A tryptophan, set among charged side chains on a strand, marked the binding site on the target, a DUF2188 domain-containing protein from Sphingomonas. The binder was a 121-residue nanobody, numbered here sequentially rather than by an antibody scheme. None of these binders was made or assayed; all structures and binding effects were predicted.

Target sequence: MADYKLYCLDRNGRIARRHDIVAEDDAAAVAIGRKIDPAVSCELWSGSRKVALLPAGGEPVLVNPPQPKSA

Starting nanobody, the first incumbent: QVQLVESGGGLVQPGGSLRLSCAASGFTFEDYFMTWVRQAPGKGPEWIATIVDPENIEYADSTKGRFTISRDNAKNTLYLQMTSLKPEDTALYYCARSRGSLGGISAIDYRGPGTQVTVSS

Predicted starting complex, target first:
Amino acid sequence: MADYKLYCLDRNGRIARRHDIVAEDDAAAVAIGRKIDPAVSCELWSGSRKVALLPAGGEPVLVNPPQPKSA
Amino acid sequence: QVQLVESGGGLVQPGGSLRLSCAASGFTFEDYFMTWVRQAPGKGPEWIATIVDPENIEYADSTKGRFTISRDNAKNTLYLQMTSLKPEDTALYYCARSRGSLGGISAIDYRGPGTQVTVSS
Repeated sequence: MADYKLYCLDRNGRIARRHDIVAEDDAAAVAIGRKIDPAVSCELWSGSRKVALLPAGGEPVLVNPPQPKSA
Repeated sequence: QVQLVESGGGLVQPGGSLRLSCAASGFTFEDYFMTWVRQAPGKGPEWIATIVDPENIEYADSTKGRFTISRDNAKNTLYLQMTSLKPEDTALYYCARSRGSLGGISAIDYRGPGTQVTVSS
């Protein structure tokens, strides 16, 4: 089990709500976080690691190691 | 209305330490991600660190282990403790407010005028 923080932001980037999540892994934490506050955009963190963006009404975007890109 | 004012810069020898402060006003400080960015002469801006809560801090690789970001929400103040300073750390250091953390420098909506740090023998 790992500890996660979910920061849910209003449209100006202000933190409207903070949530604590305990989950087995990143995928489980994303699934939980997606259900907590679906009407707003949220960022999911595990300690110093940014895990995912959870956009309002959209699909989660994992911040996990992206391949280098040309631009 | 939003104001960020950095202080604590100066001239320091290699291996030295400095603590930068940033006084914030005009917004609810505790509800925002806060960021330090630096810019050396003739170079583009470089992200250093972002903080939201005491446990939720991300550092750039170039300064990790040497720099510590912290905040005091009761005083509306952001800090950067710098140790083991090197000549390549010479730059203008900016305090910034961020709309989340996932845009890096692109997430910044306000920044201060900066405080100069010069590391030289």

## Variant 1

Substituting D to P at position 31 and S to R at position 101 gave a far weaker predicted binder than the incumbent. No reliable pose emerged. In CDR1, D31 had formed a salt bridge with target R14 and a backbone hydrogen bond with target I15. Proline lacks both the charge and a backbone NH, though either substitution could have been responsible.

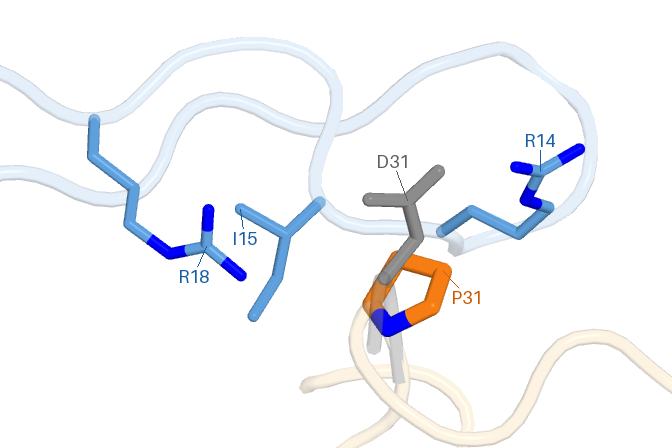
D to P at position 31 beside target R14, I15 and R18, with the old side chain gray, the new orange and the target blue. The close-ups each come from a single predicted structure, whose polar contacts are dashed; a bond that most other predictions lack is treated as absent in the text.

## Variant 2

With R to S at position 99 and S to Y at position 101, the variant was expected to bind more weakly than the incumbent. In CDR3, R99 had rested against target N12 and G13, which serine only grazed. Y101 kept a backbone hydrogen bond to target E43 but lost serine's side-chain bond to it.

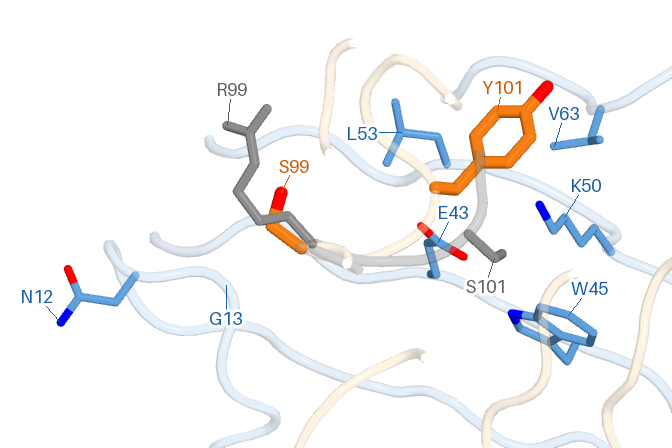
R to S at position 99 and S to Y at position 101, near target N12, G13 and E43.

## Variant 3

Pairing R to A at position 99 with S to Y at position 101 was predicted to perform worse than the incumbent. Y101 reached target K50, L53 and V63, while A99 hardly met target N12 and G13. The added packing apparently could not offset the lost contacts.

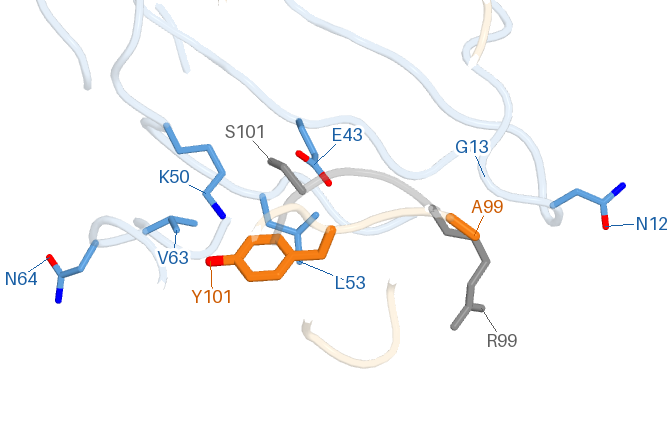
R to A at position 99 and S to Y at position 101, near target N12, K50 and L53.

## Variant 4

When D to N at position 31 and S to L at position 101 went in, predicted affinity fell. The complex could not be modelled confidently. Asparagine removed the charge facing target R14, and leucine the hydroxyl bonded to target E43; either loss may have mattered.

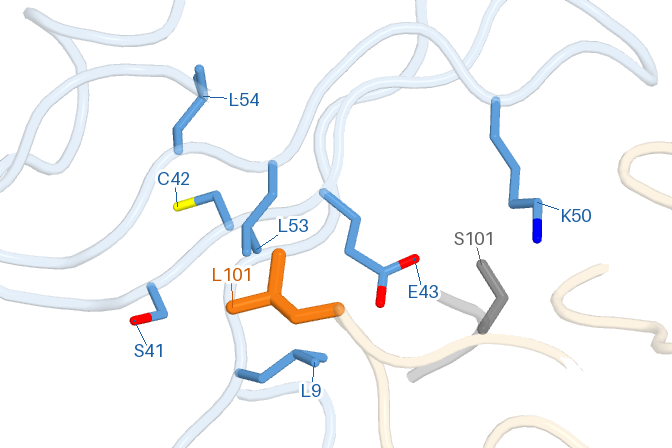
S to L at position 101, overlaid on the earlier pose near target E43, K50 and L53.

## Variant 5

Together, Y to W at position 32 and Y to H at position 59 increased predicted affinity. W32 kept tyrosine's contacts with target G13 and R14 and added N12, while binder S101 gained a hydrogen bond to target K50. Position 59 made no lasting contact either way, so the larger ring was the likelier, though unproven, cause. Both substitutions were carried forward.

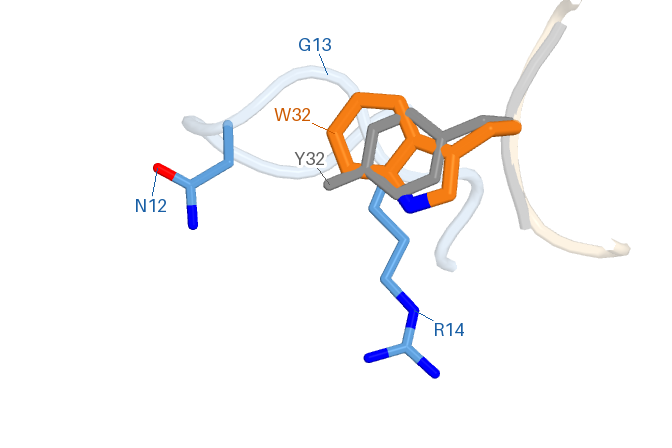
Y to W at position 32 beside target N12, G13 and R14.

## Variant 6

In predicted binding, S to M at position 101 with L to G at position 102 was neither a gain nor a loss. M101 gave up serine's side-chain hydrogen bonds but lay against target L9, S41, C42, L53 and P55, perhaps compensating for leucine's lost contact with L53. The incumbent stayed.

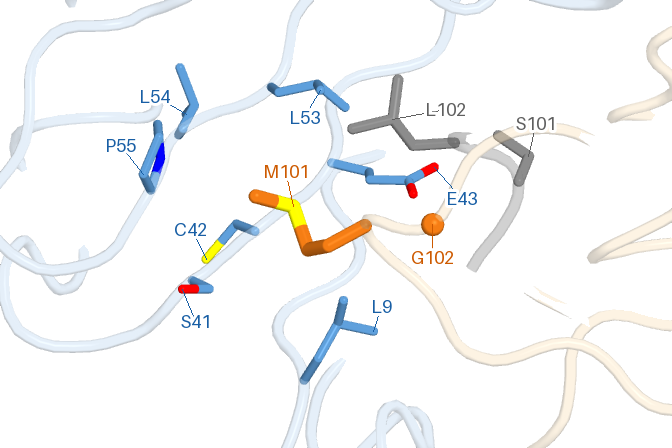
S to M at position 101 and L to G at position 102, near target L9, E43 and L53.

## Variant 7

The variant with F to M at position 33 and R to G at position 99 was a far weaker binder in the prediction. F33 had spanned target Y7, I15, E43 and W45; methionine retained only E43. Glycine also surrendered most contact with the target's N12–G13 loop, so the damage was plausibly shared.

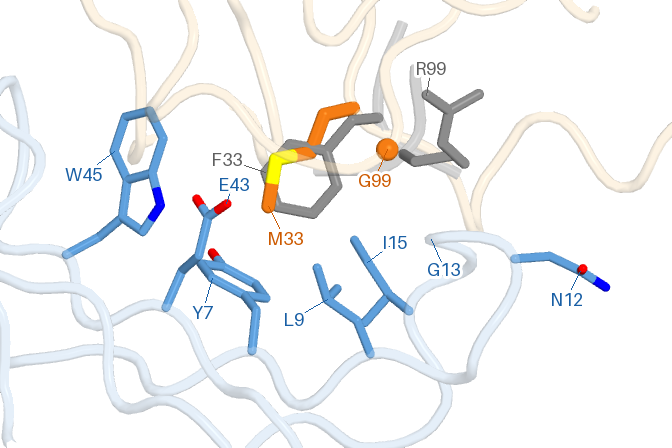
F to M at position 33 and R to G at position 99, near target Y7, G13 and W45.

## Variant 8

W to I at position 32 plus S to K at position 101 was expected to bind much more weakly than the incumbent. No dependable pose was available to explain this. Isoleucine removed the broad ring covering target N12 through R14, and lysine may have brought like charge too near target K50.

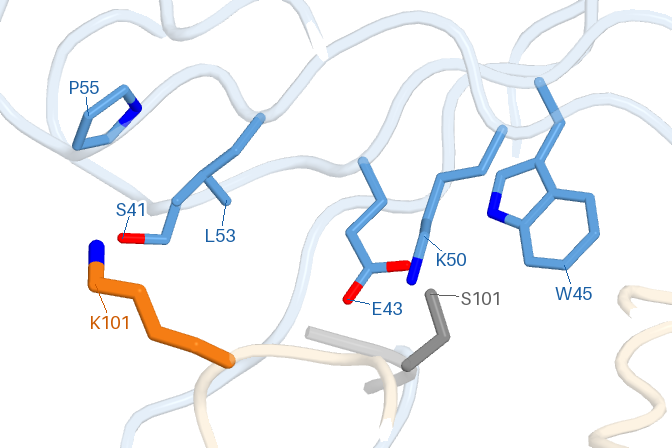
S to K at position 101, overlaid on the earlier pose near target E43, W45 and K50.

## Variant 9

With N to Q at position 56 and L to K at position 102, the variant was predicted to outperform the incumbent, and replaced it. Like asparagine, Q56 in CDR2 lay against target Y7 and W45 and hydrogen-bonded to Y7 and the G47 backbone. K102 still touched target L53 but lost a backbone bond to target E43. These contacts did not explain the gain.

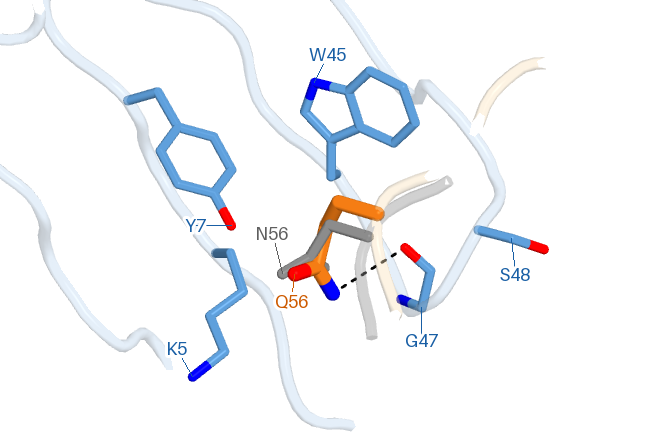
N to Q at position 56 beside target Y7, W45 and G47.

## Variant 10

On introducing D to Y at position 31 and D to I at position 53, computed affinity fell sharply, leaving no trustworthy pose. D31 had paired with target R14 and R18, and D53 with R18. Removing both carboxylates probably deprived those arginines of their charge partners.

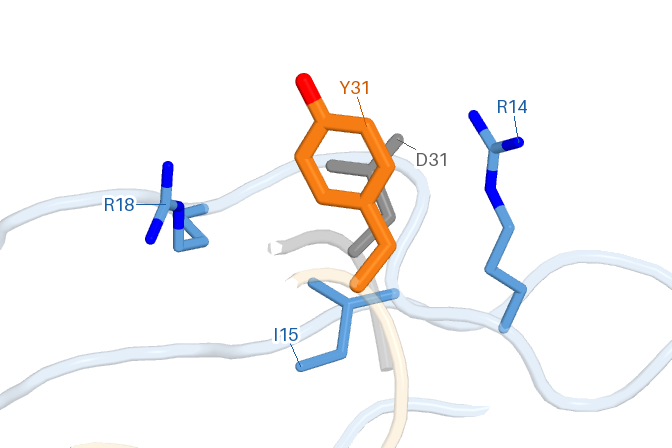
D to Y at position 31 beside target R14, I15 and R18.

## Variant 11

The combination of D to W at position 53 and R to Q at position 99 greatly decreased predicted affinity. W53 touched target R18 but lost aspartate's salt bridge to it and hydrogen bond to target Y7. Binder F33 also lost Y7. Q99 traded arginine's packing for a hydrogen bond to the target's N12 backbone, apparently too little recompense.

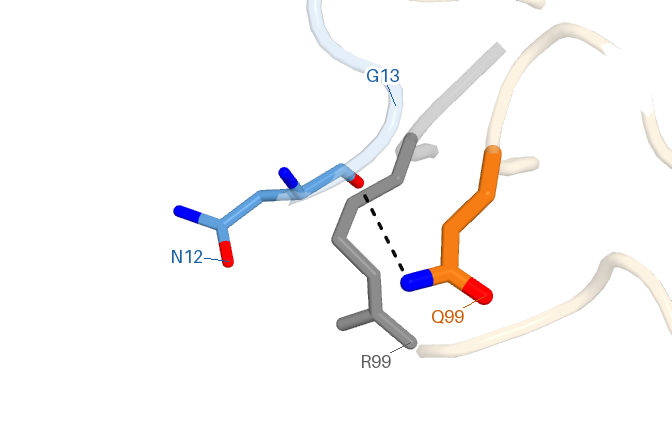
R to Q at position 99 beside target N12 and G13.

## Variant 12

For modelled binding, T to I at position 28 with D to K at position 53 was a large step backward. The pose was uncertain. Isoleucine lacked the hydroxyl that had bonded to target R14, and lysine reversed the charge facing target R18, plausibly turning attraction into repulsion.

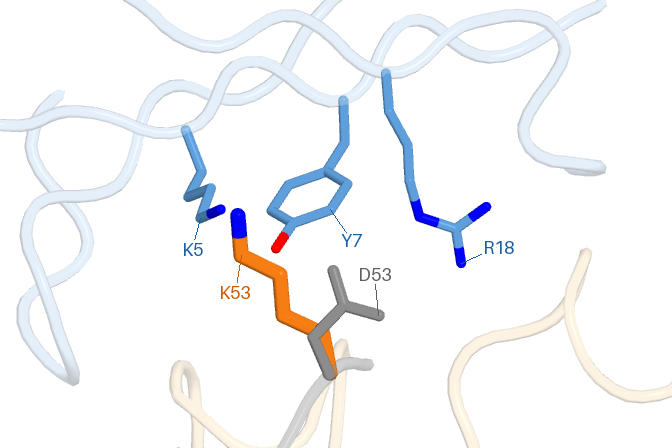
D to K at position 53, overlaid on the earlier pose near target K5, Y7 and R18.

## Variant 13

Substituting Q to V at position 56 and S to H at position 98 yielded a much weaker predicted binder. V56 stayed against target Y7 and W45 but could not make glutamine's hydrogen bonds, a possible cause. H98, like serine, only brushed target G13, while neighbouring binder R99 lost its contact there.

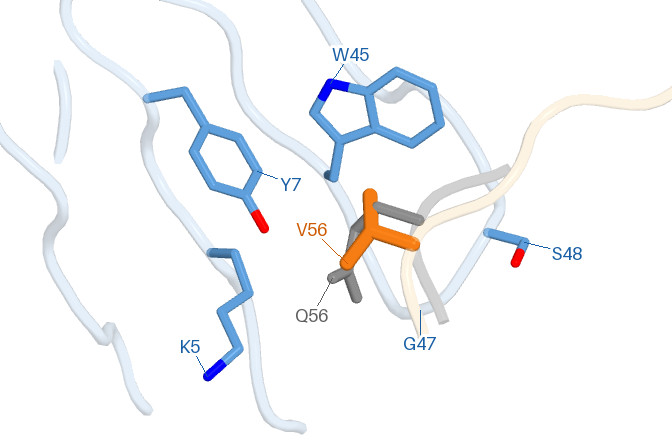
Q to V at position 56 beside target Y7, W45 and G47.

## Variant 14

With W to E at position 32, the nanobody was expected to bind far more weakly than the incumbent. No convincing pose was found, but this lone substitution tied the loss to position 32. Despite nearby target R14, the spot appeared to need an aromatic surface more than another negative charge.

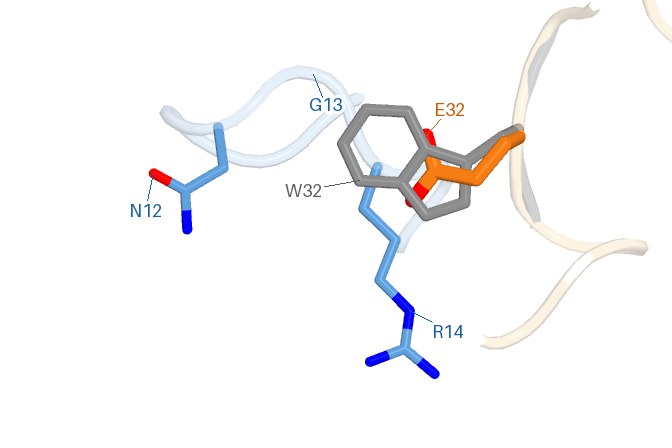
W to E at position 32, overlaid on the earlier pose near target N12, G13 and R14.

## Variant 15

The variant carrying Q to M at position 56 and S to Q at position 101 performed far worse than the incumbent in the prediction. M56 kept its packing but lost the hydrogen bonds to target Y7 and G47. Q101 bonded to the target's C42 backbone in place of serine's side-chain bonds to E43 and K50. New contacts elsewhere apparently did not compensate.

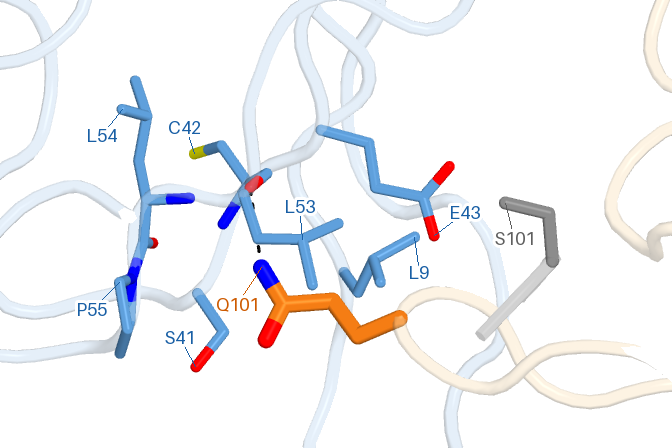
S to Q at position 101 beside target L9, S41, C42 and E43.

## Variant 16

When K to F at position 102 went in, predicted affinity rose, and the substitution was kept. Lysine had leaned only on target L53, whereas phenylalanine met target E43, K50, A52, L53 and V63. Covering this partly hydrophobic patch probably outweighed the hydrogen bond that binder S101 lost to target K50.

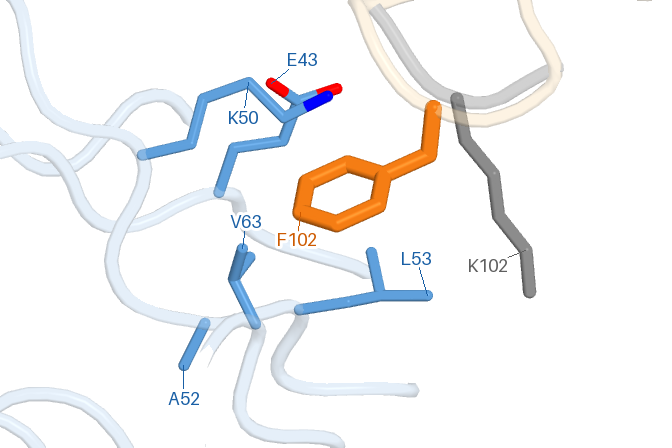
K to F at position 102 among target E43, K50, A52, L53 and V63.

## The resulting design

Variant 16 was the best overall, predicted to bind far better than the start. It carried Y to W at position 32, N to Q at position 56, Y to H at position 59 and, by way of lysine, L to F at position 102.

Final sequence: QVQLVESGGGLVQPGGSLRLSCAASGFTFEDWFMTWVRQAPGKGPEWIATIVDPEQIEHADSTKGRFTISRDNAKNTLYLQMTSLKPEDTALYYCARSRGSFGGISAIDYRGPGTQVTVSS

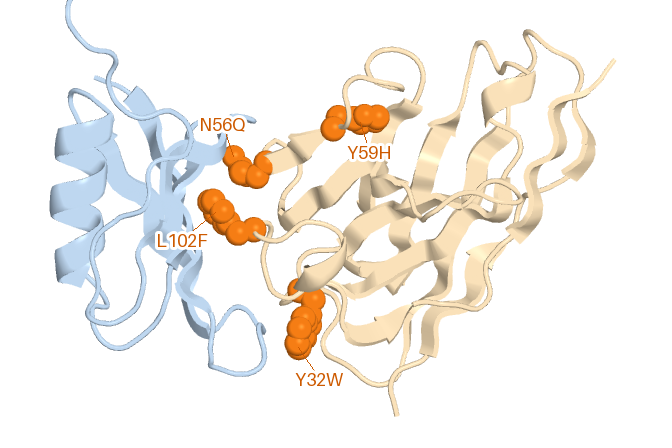
The final complex, with the target pale blue, the binder pale orange and side chains differing from the start as orange spheres.

The predictions favored aromatic binder residues at three places: W32 over the target's N12–R14 loop, F33 against target Y7 and W45, and F102 around target L53. They also favored acidic D31 and D53 facing target R14 and R18, an amide at position 56 bonding to target Y7 and G47, and the long R99 beside target N12. Serine suited position 101, near target E43, although methionine was tolerated alongside G102.

Only positions 32 and 102 were varied alone, so the other preferences were inferred from pairs. The changes to avoid, by these predictions, were removing the rings at 32 or 33, neutralizing or reversing the two aspartates, shortening R99, and trading the hydrogen bonds at 56 for packing alone.